Client: The target is migration and invasion enhancer 1 from mosquitoes (Culicidae), possibly just one domain of it. Its sequence is MENIVKNENINVTPQTRVEIEYCNICNSKPQCLELATIIRERIPDAEVVCRSGRRGSFEVQINDTLVHSKLSSLAFPDYEQVVENVRNAKEGRPVQTVAQQPITECVVQ

The starting design, a 70-residue minibinder, is GPKQEMILDIADYIIDQIEDYIYEAVKEEFKKEKGVSDEEAENSEEFKAITGKVSQAVFVFIVRKLDELL

Where does it sit on the target?

Consultant: The site includes the target's Ile25, Cys26, Ser28, Lys70, Leu71 and Ser72 in helices, and Asn27, Arg55, Gly56, Leu74 and Phe76 in loops. The binder faces it with its first and third helices. All structures and outcomes here are computed rather than measured, so real binding may differ.

Client: Do asparagine in place of Gly52 and serine in place of Gln56 reduce the binder's hold?

Consultant: Yes, the predicted hold is greatly reduced. On the third helix, Gly52 grazes the target's Ile25, Cys26 and Asn27, while Gln56 rests against its Lys70 and Phe76. The variant has no reliable placement. Asparagine may crowd a tight spot, or serine may be too short to reach.

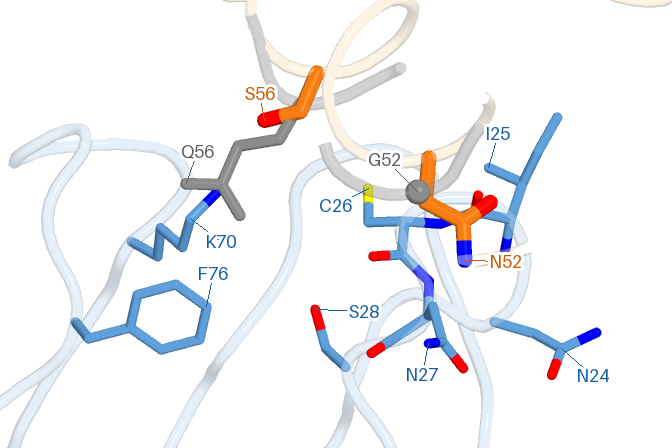
Asparagine in place of Gly52 and serine in place of Gln56, overlaid on the earlier pose near target Ile25, Lys70 and Phe76, with old side chains gray, new ones orange and target residues blue. Each close-up shows one of several predicted models, with close polar atoms joined by dashes; a bond that most other predictions lack is treated as absent in the text.

Client: I need a binder at least as good as the working design, still the starting one. Do leucine in place of Gln4 and phenylalanine in place of Gly52 clear that bar?

Consultant: No, the variant is predicted to fall far short, with no dependable pose. Leucine's side chain cannot make the hydrogen bond from Gln4, on the first helix, to the target's Leu71 backbone. Phenylalanine may also be too bulky to replace glycine, so either edit could be responsible.

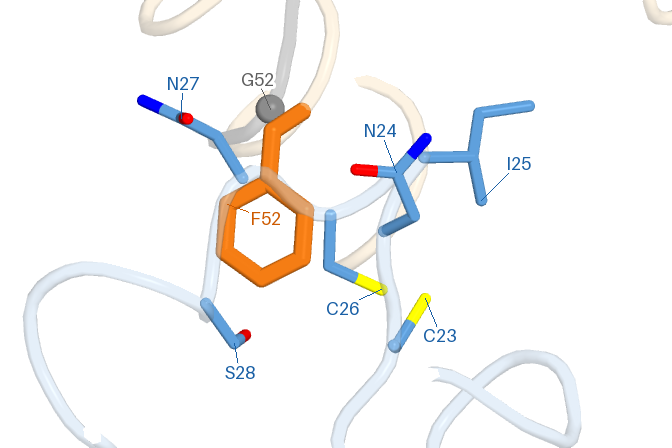
Phenylalanine in place of Gly52, overlaid on the earlier pose near target Ile25, Cys26 and Asn27.

Client: What happens to binding with methionine in place of Ile15?

Consultant: Predicted binding decreases. Both side chains lie against the target's Arg55 from the first helix, and the variant even adds contacts, including binder Glu19 with target Ile25 and binder Val60 with target Leu74. The contacts don't explain the decline.

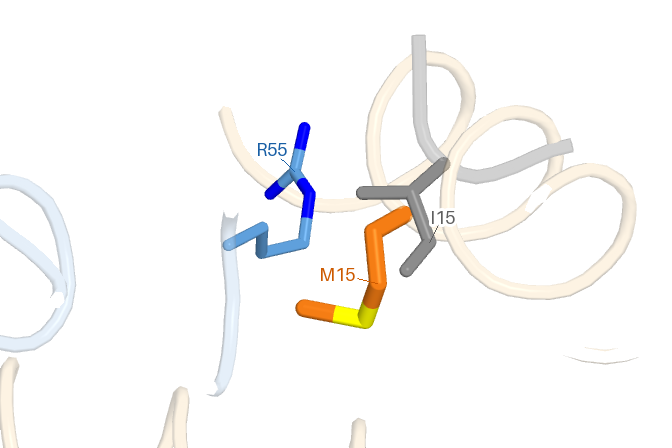
Methionine in place of Ile15, beside target Arg55.

Client: Are tyrosine in place of Phe59 and glutamate in place of Arg64 likely to strengthen binding?

Consultant: No, they are expected to weaken it greatly. On the third helix, Phe59 meets the target's Arg55, Gly56 and Leu74, and Arg64 also leans on that leucine. The variant finds no convincing pose. Burying a hydroxyl or reversing a charge could each be costly.

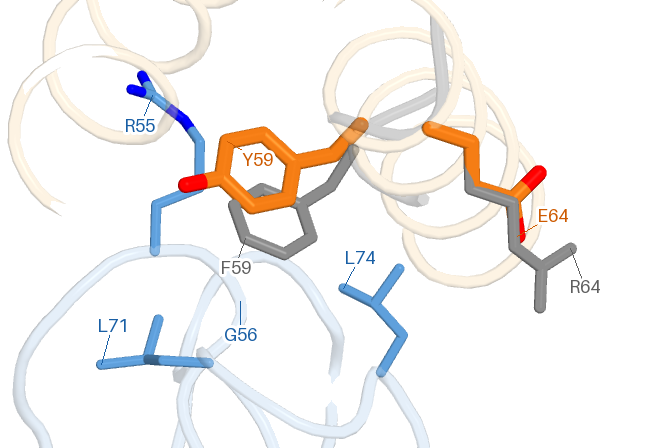
Tyrosine in place of Phe59 and glutamate in place of Arg64, overlaid on the earlier pose near target Arg55, Gly56 and Leu74.

Client: Would tyrosine in place of Glu5 and methionine in place of Lys48 raise or lower binding?

Consultant: Lower it sharply, by prediction, leaving the pose uncertain. Glu5 on the first helix has no consistent target contact, and Lys48 on the third only brushes the target's Asn27. Both edits remove a charge, but such sparse contacts don't account for the loss.

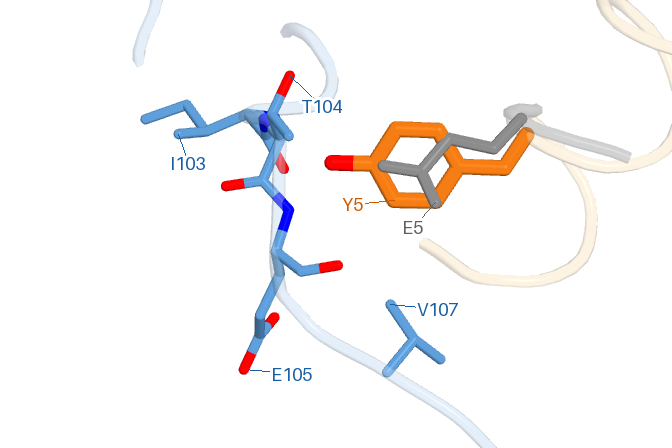
Tyrosine in place of Glu5, overlaid on the earlier pose near target Ile103, Thr104, Glu105 and Val107.

Client: Do methionine in place of Ile15 and lysine in place of Arg64 loosen the hold?

Consultant: Yes, the modelled hold is much looser. Met15 still touches the target's Arg55 and Lys64 its Leu74, but the binder shifts. Methionine alone costs less, which suggests that lysine adds harm despite keeping the positive charge.

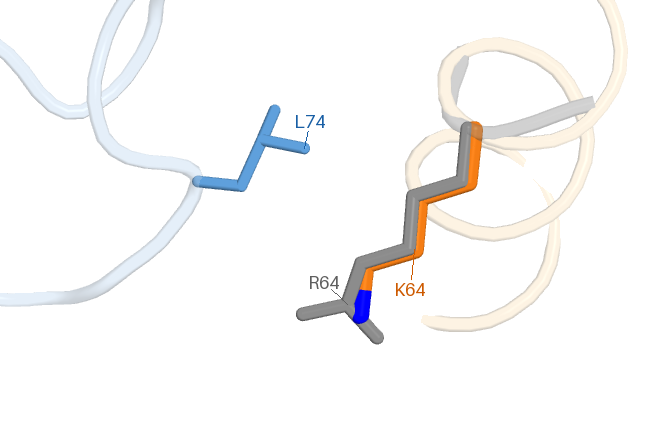
Lysine in place of Arg64 beside target Leu74, with the old binder overlaid on the new pose.

Client: Does the variant with methionine in place of Ile15 and glycine in place of Asp20 at least match the working design?

Consultant: No, it is predicted to fall short. Met15 stays against the target's Arg55, and position 20 on the first helix has no lasting target contact either way. Glycine can destabilize a helix, but the outcome resembles that of methionine alone.

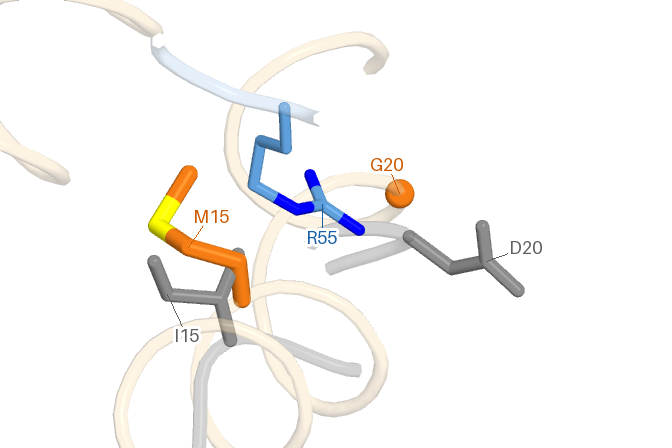
Methionine in place of Ile15 and glycine in place of Asp20, shown with target Arg55.

Client: Suppose the edit is isoleucine in place of Leu8. What happens to binding?

Consultant: Computed binding decreases. Leu8 on the first helix nestles against the target's Leu71, which isoleucine scarcely reaches. Branching closer to the backbone probably suits this spot less well, even though binder Phe59 picks up contact with that same leucine.

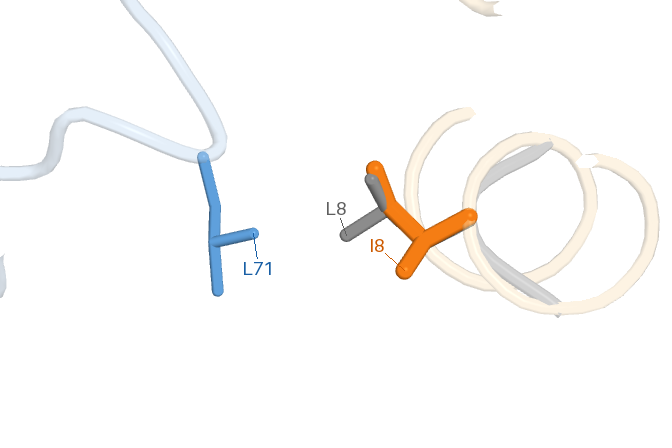
Isoleucine in place of Leu8 beside target Leu71, with the old binder overlaid on the new pose.

Client: Are methionine in place of Ile15 and histidine in place of Thr51 likely to strengthen binding?

Consultant: Yes, stronger binding is predicted, and both edits enter the working design. Met15 remains against the target's Arg55, while His51 on the third helix, like threonine, only skims its Ile25. The binder repositions, its Glu19 meeting target Ile25 and its Gln56 hydrogen bonding to target Lys70. Since methionine alone does worse, histidine appears to make the difference, perhaps through that repositioning.

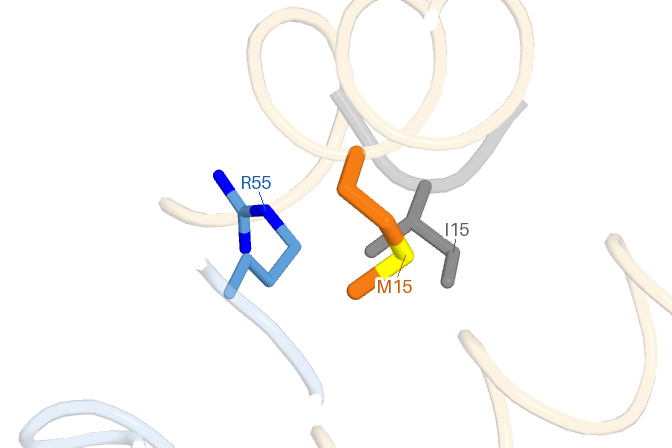
Methionine in place of Ile15, next to target Arg55.

Client: Do isoleucine in place of Glu19 and alanine in place of Val63 reduce this working design's hold?

Consultant: Yes, the predicted hold drops steeply, and no trustworthy pose emerges. Glu19 on the first helix forms a salt bridge with the target's Arg55 and touches its Ile25, while Val63 on the third meets its Leu74. Losing the charge, shrinking the hydrophobic side chain, or both could explain it.

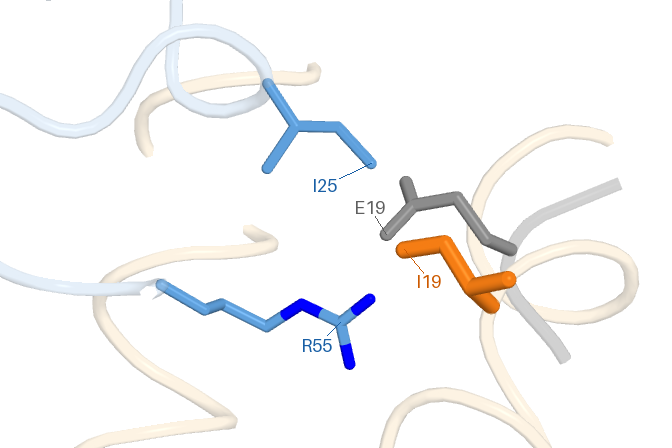
Isoleucine in place of Glu19, near target Ile25 and Arg55.

Client: With the working design as the bar, does leucine in place of His51 clear it?

Consultant: No, it falls far short in the predictions. Leucine loses histidine's light touch on the target's Ile25, and binder Glu19 loses its contact there too. That fits an indirect role for histidine in seating the binder.

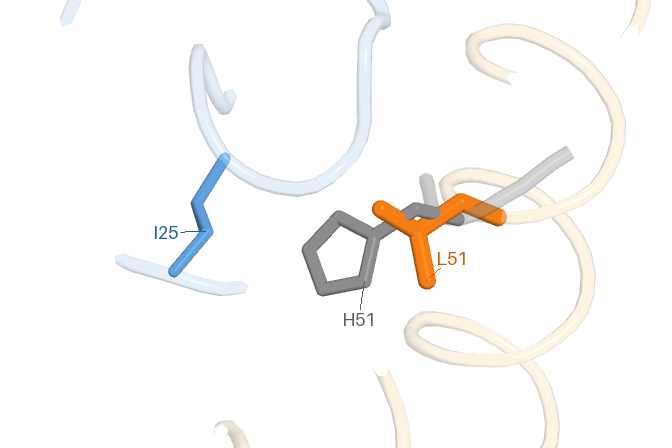
Leucine in place of His51, shown with target Ile25.

Client: What does phenylalanine in place of Met15 do to binding?

Consultant: Predicted binding decreases greatly. The ring keeps contact with the target's Arg55 and also reaches its Ile25, but the binder moves. A rigid, bulky side chain may force a poorer fit overall, even while touching more of the target.

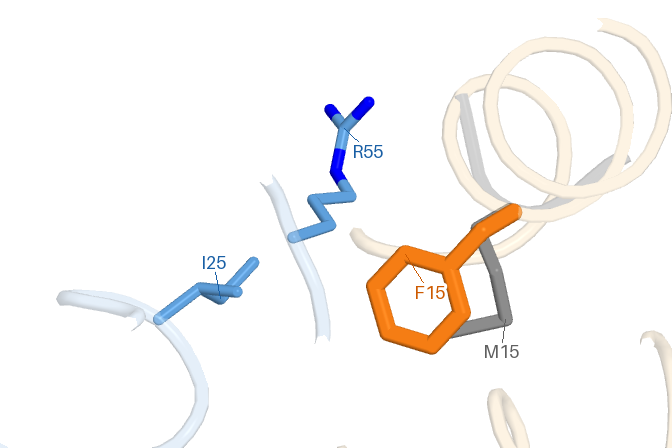
Phenylalanine in place of Met15, beside target Ile25 and Arg55.

Client: Is binding likely to strengthen with isoleucine in place of Leu8 and leucine in place of Asp16?

Consultant: No, it is expected to weaken severely, with no clear placement on the target. Leu8 supplies contact with the target's Leu71, and Asp16, also on the first helix, pairs with its Arg55. The isoleucine is unfavorable alone in the starting design, and losing the salt bridge probably compounds that.

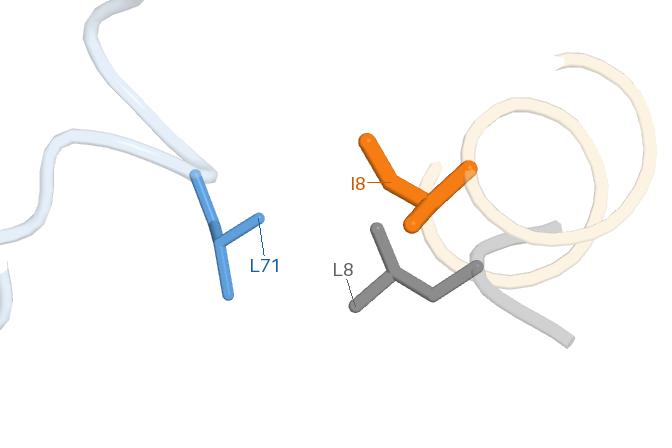
Isoleucine in place of Leu8, near target Leu71.

Client: Relative to the working design, would glutamine in place of Met15 and leucine in place of Gln56 raise or lower binding?

Consultant: Lower it a great deal, as modelled. Gln15 still meets the target's Arg55 and Leu56 keeps a contact with its Cys26, but the hydrogen bond to its Lys70 disappears and the pose changes. That lost bond is a plausible cause, though the added polarity at position 15 may matter too.

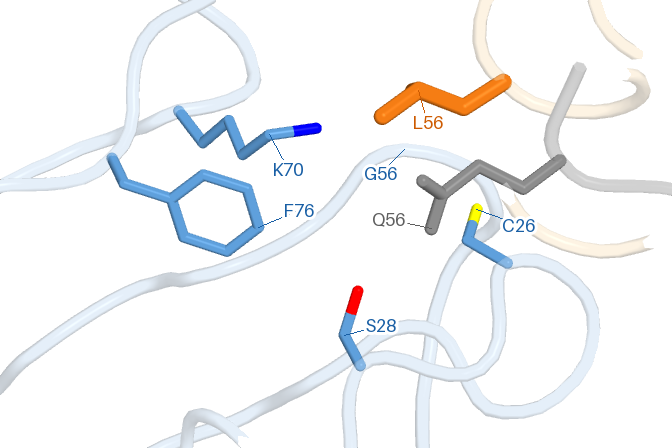
Leucine in place of Gln56, among target Cys26, Lys70 and Phe76.

Client: Does threonine in place of Asp16 reduce the hold?

Consultant: Yes, the predicted hold is reduced. Aspartate forms a salt bridge with the target's Arg55, whereas neutral threonine hardly touches it. This single edit suggests that the charge pairing matters even with binder Asp12 and Glu19 nearby.

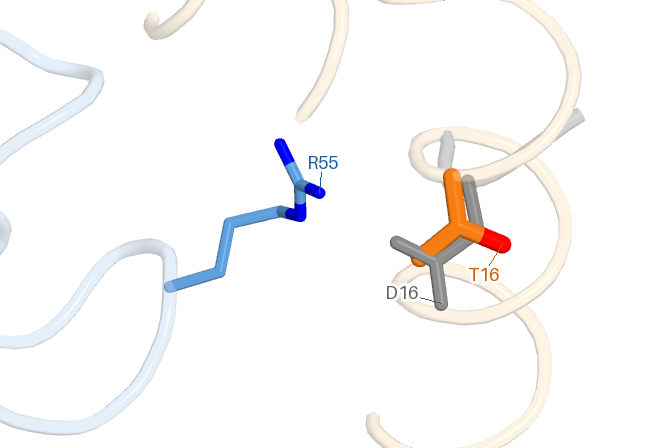
Threonine in place of Asp16, beside target Arg55.

Client: Does arginine in place of Asp67 weaken the binder's grip?

Consultant: No, the predicted grip becomes firmer, and the edit joins the working design. Asp67, late in the third helix, has no regular target contact. Arginine hydrogen bonds to the backbone of the target's Leu71 and Ser72 and lies along its Leu74. Its reach and hydrogen bond donors apparently outweigh the loss of binder Gln4's bond to the same backbone.

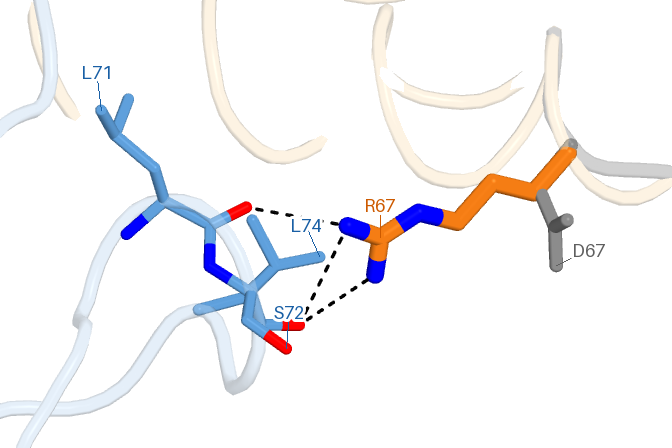
Arginine in place of Asp67 near target Leu71, Ser72 and Leu74, with the old binder overlaid on the new pose.

Client: Is the variant with valine in place of His51 at least as good as this working design?

Consultant: No, it is predicted to be far worse. Valine fails to keep histidine's faint contact with the target's Ile25. So small a contact hardly explains the drop, but threonine, leucine and valine all trail histidine, suggesting that its polar ring matters.

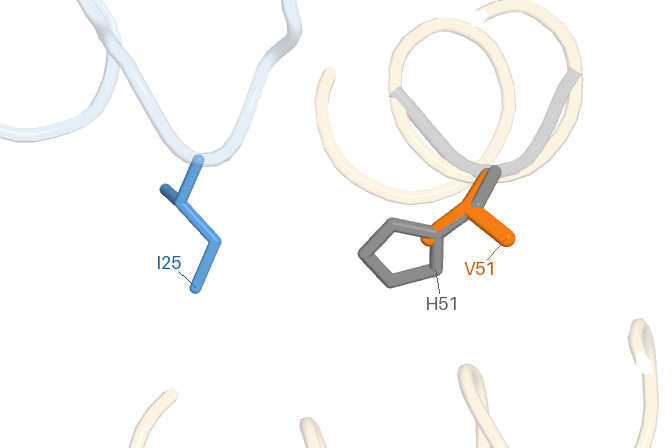
Valine in place of His51, shown with target Ile25.

Client: Which design ranks best overall?

Consultant: The one with methionine in place of Ile15, histidine in place of Thr51 and arginine in place of Asp67. It is predicted to bind far better than the start, with a confidently modelled interface. Its sequence is GPKQEMILDIADYIMDQIEDYIYEAVKEEFKKEKGVSDEEAENSEEFKAIHGKVSQAVFVFIVRKLRELL

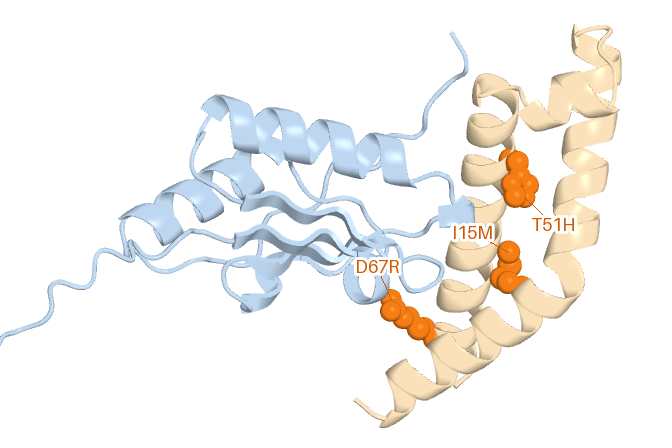
The whole final complex, with the target pale blue, the binder pale orange and the changed side chains Met15, His51 and Arg67 as orange spheres.

Client: What does this target want from a binder?

Consultant: The predictions favor acidic side chains at binder positions 12, 16 and 19 around the target's Arg55, with a medium-sized hydrophobic residue at 15. Methionine has no demonstrated advantage there over isoleucine. They also favor hydrophobic cover: binder Leu8 and Phe59 on target Leu71, that same ring on target Arg55 and Gly56, and binder Val60, Val63 and the long Arg64 side chain on target Leu74. Binder Gln56 offers a hydrogen bond to target Lys70, Arg67 reaches the target's backbone, and His51 is preferred despite little direct contact.

They argue against isoleucine at binder position 8, phenylalanine at 15, losing the acid at 16, leucine or valine at 51, and probably lysine at 64. Enlarging Gly52, shrinking Val63 and replacing Glu19, Gln56 or Phe59 also look risky, though that evidence comes only from paired edits.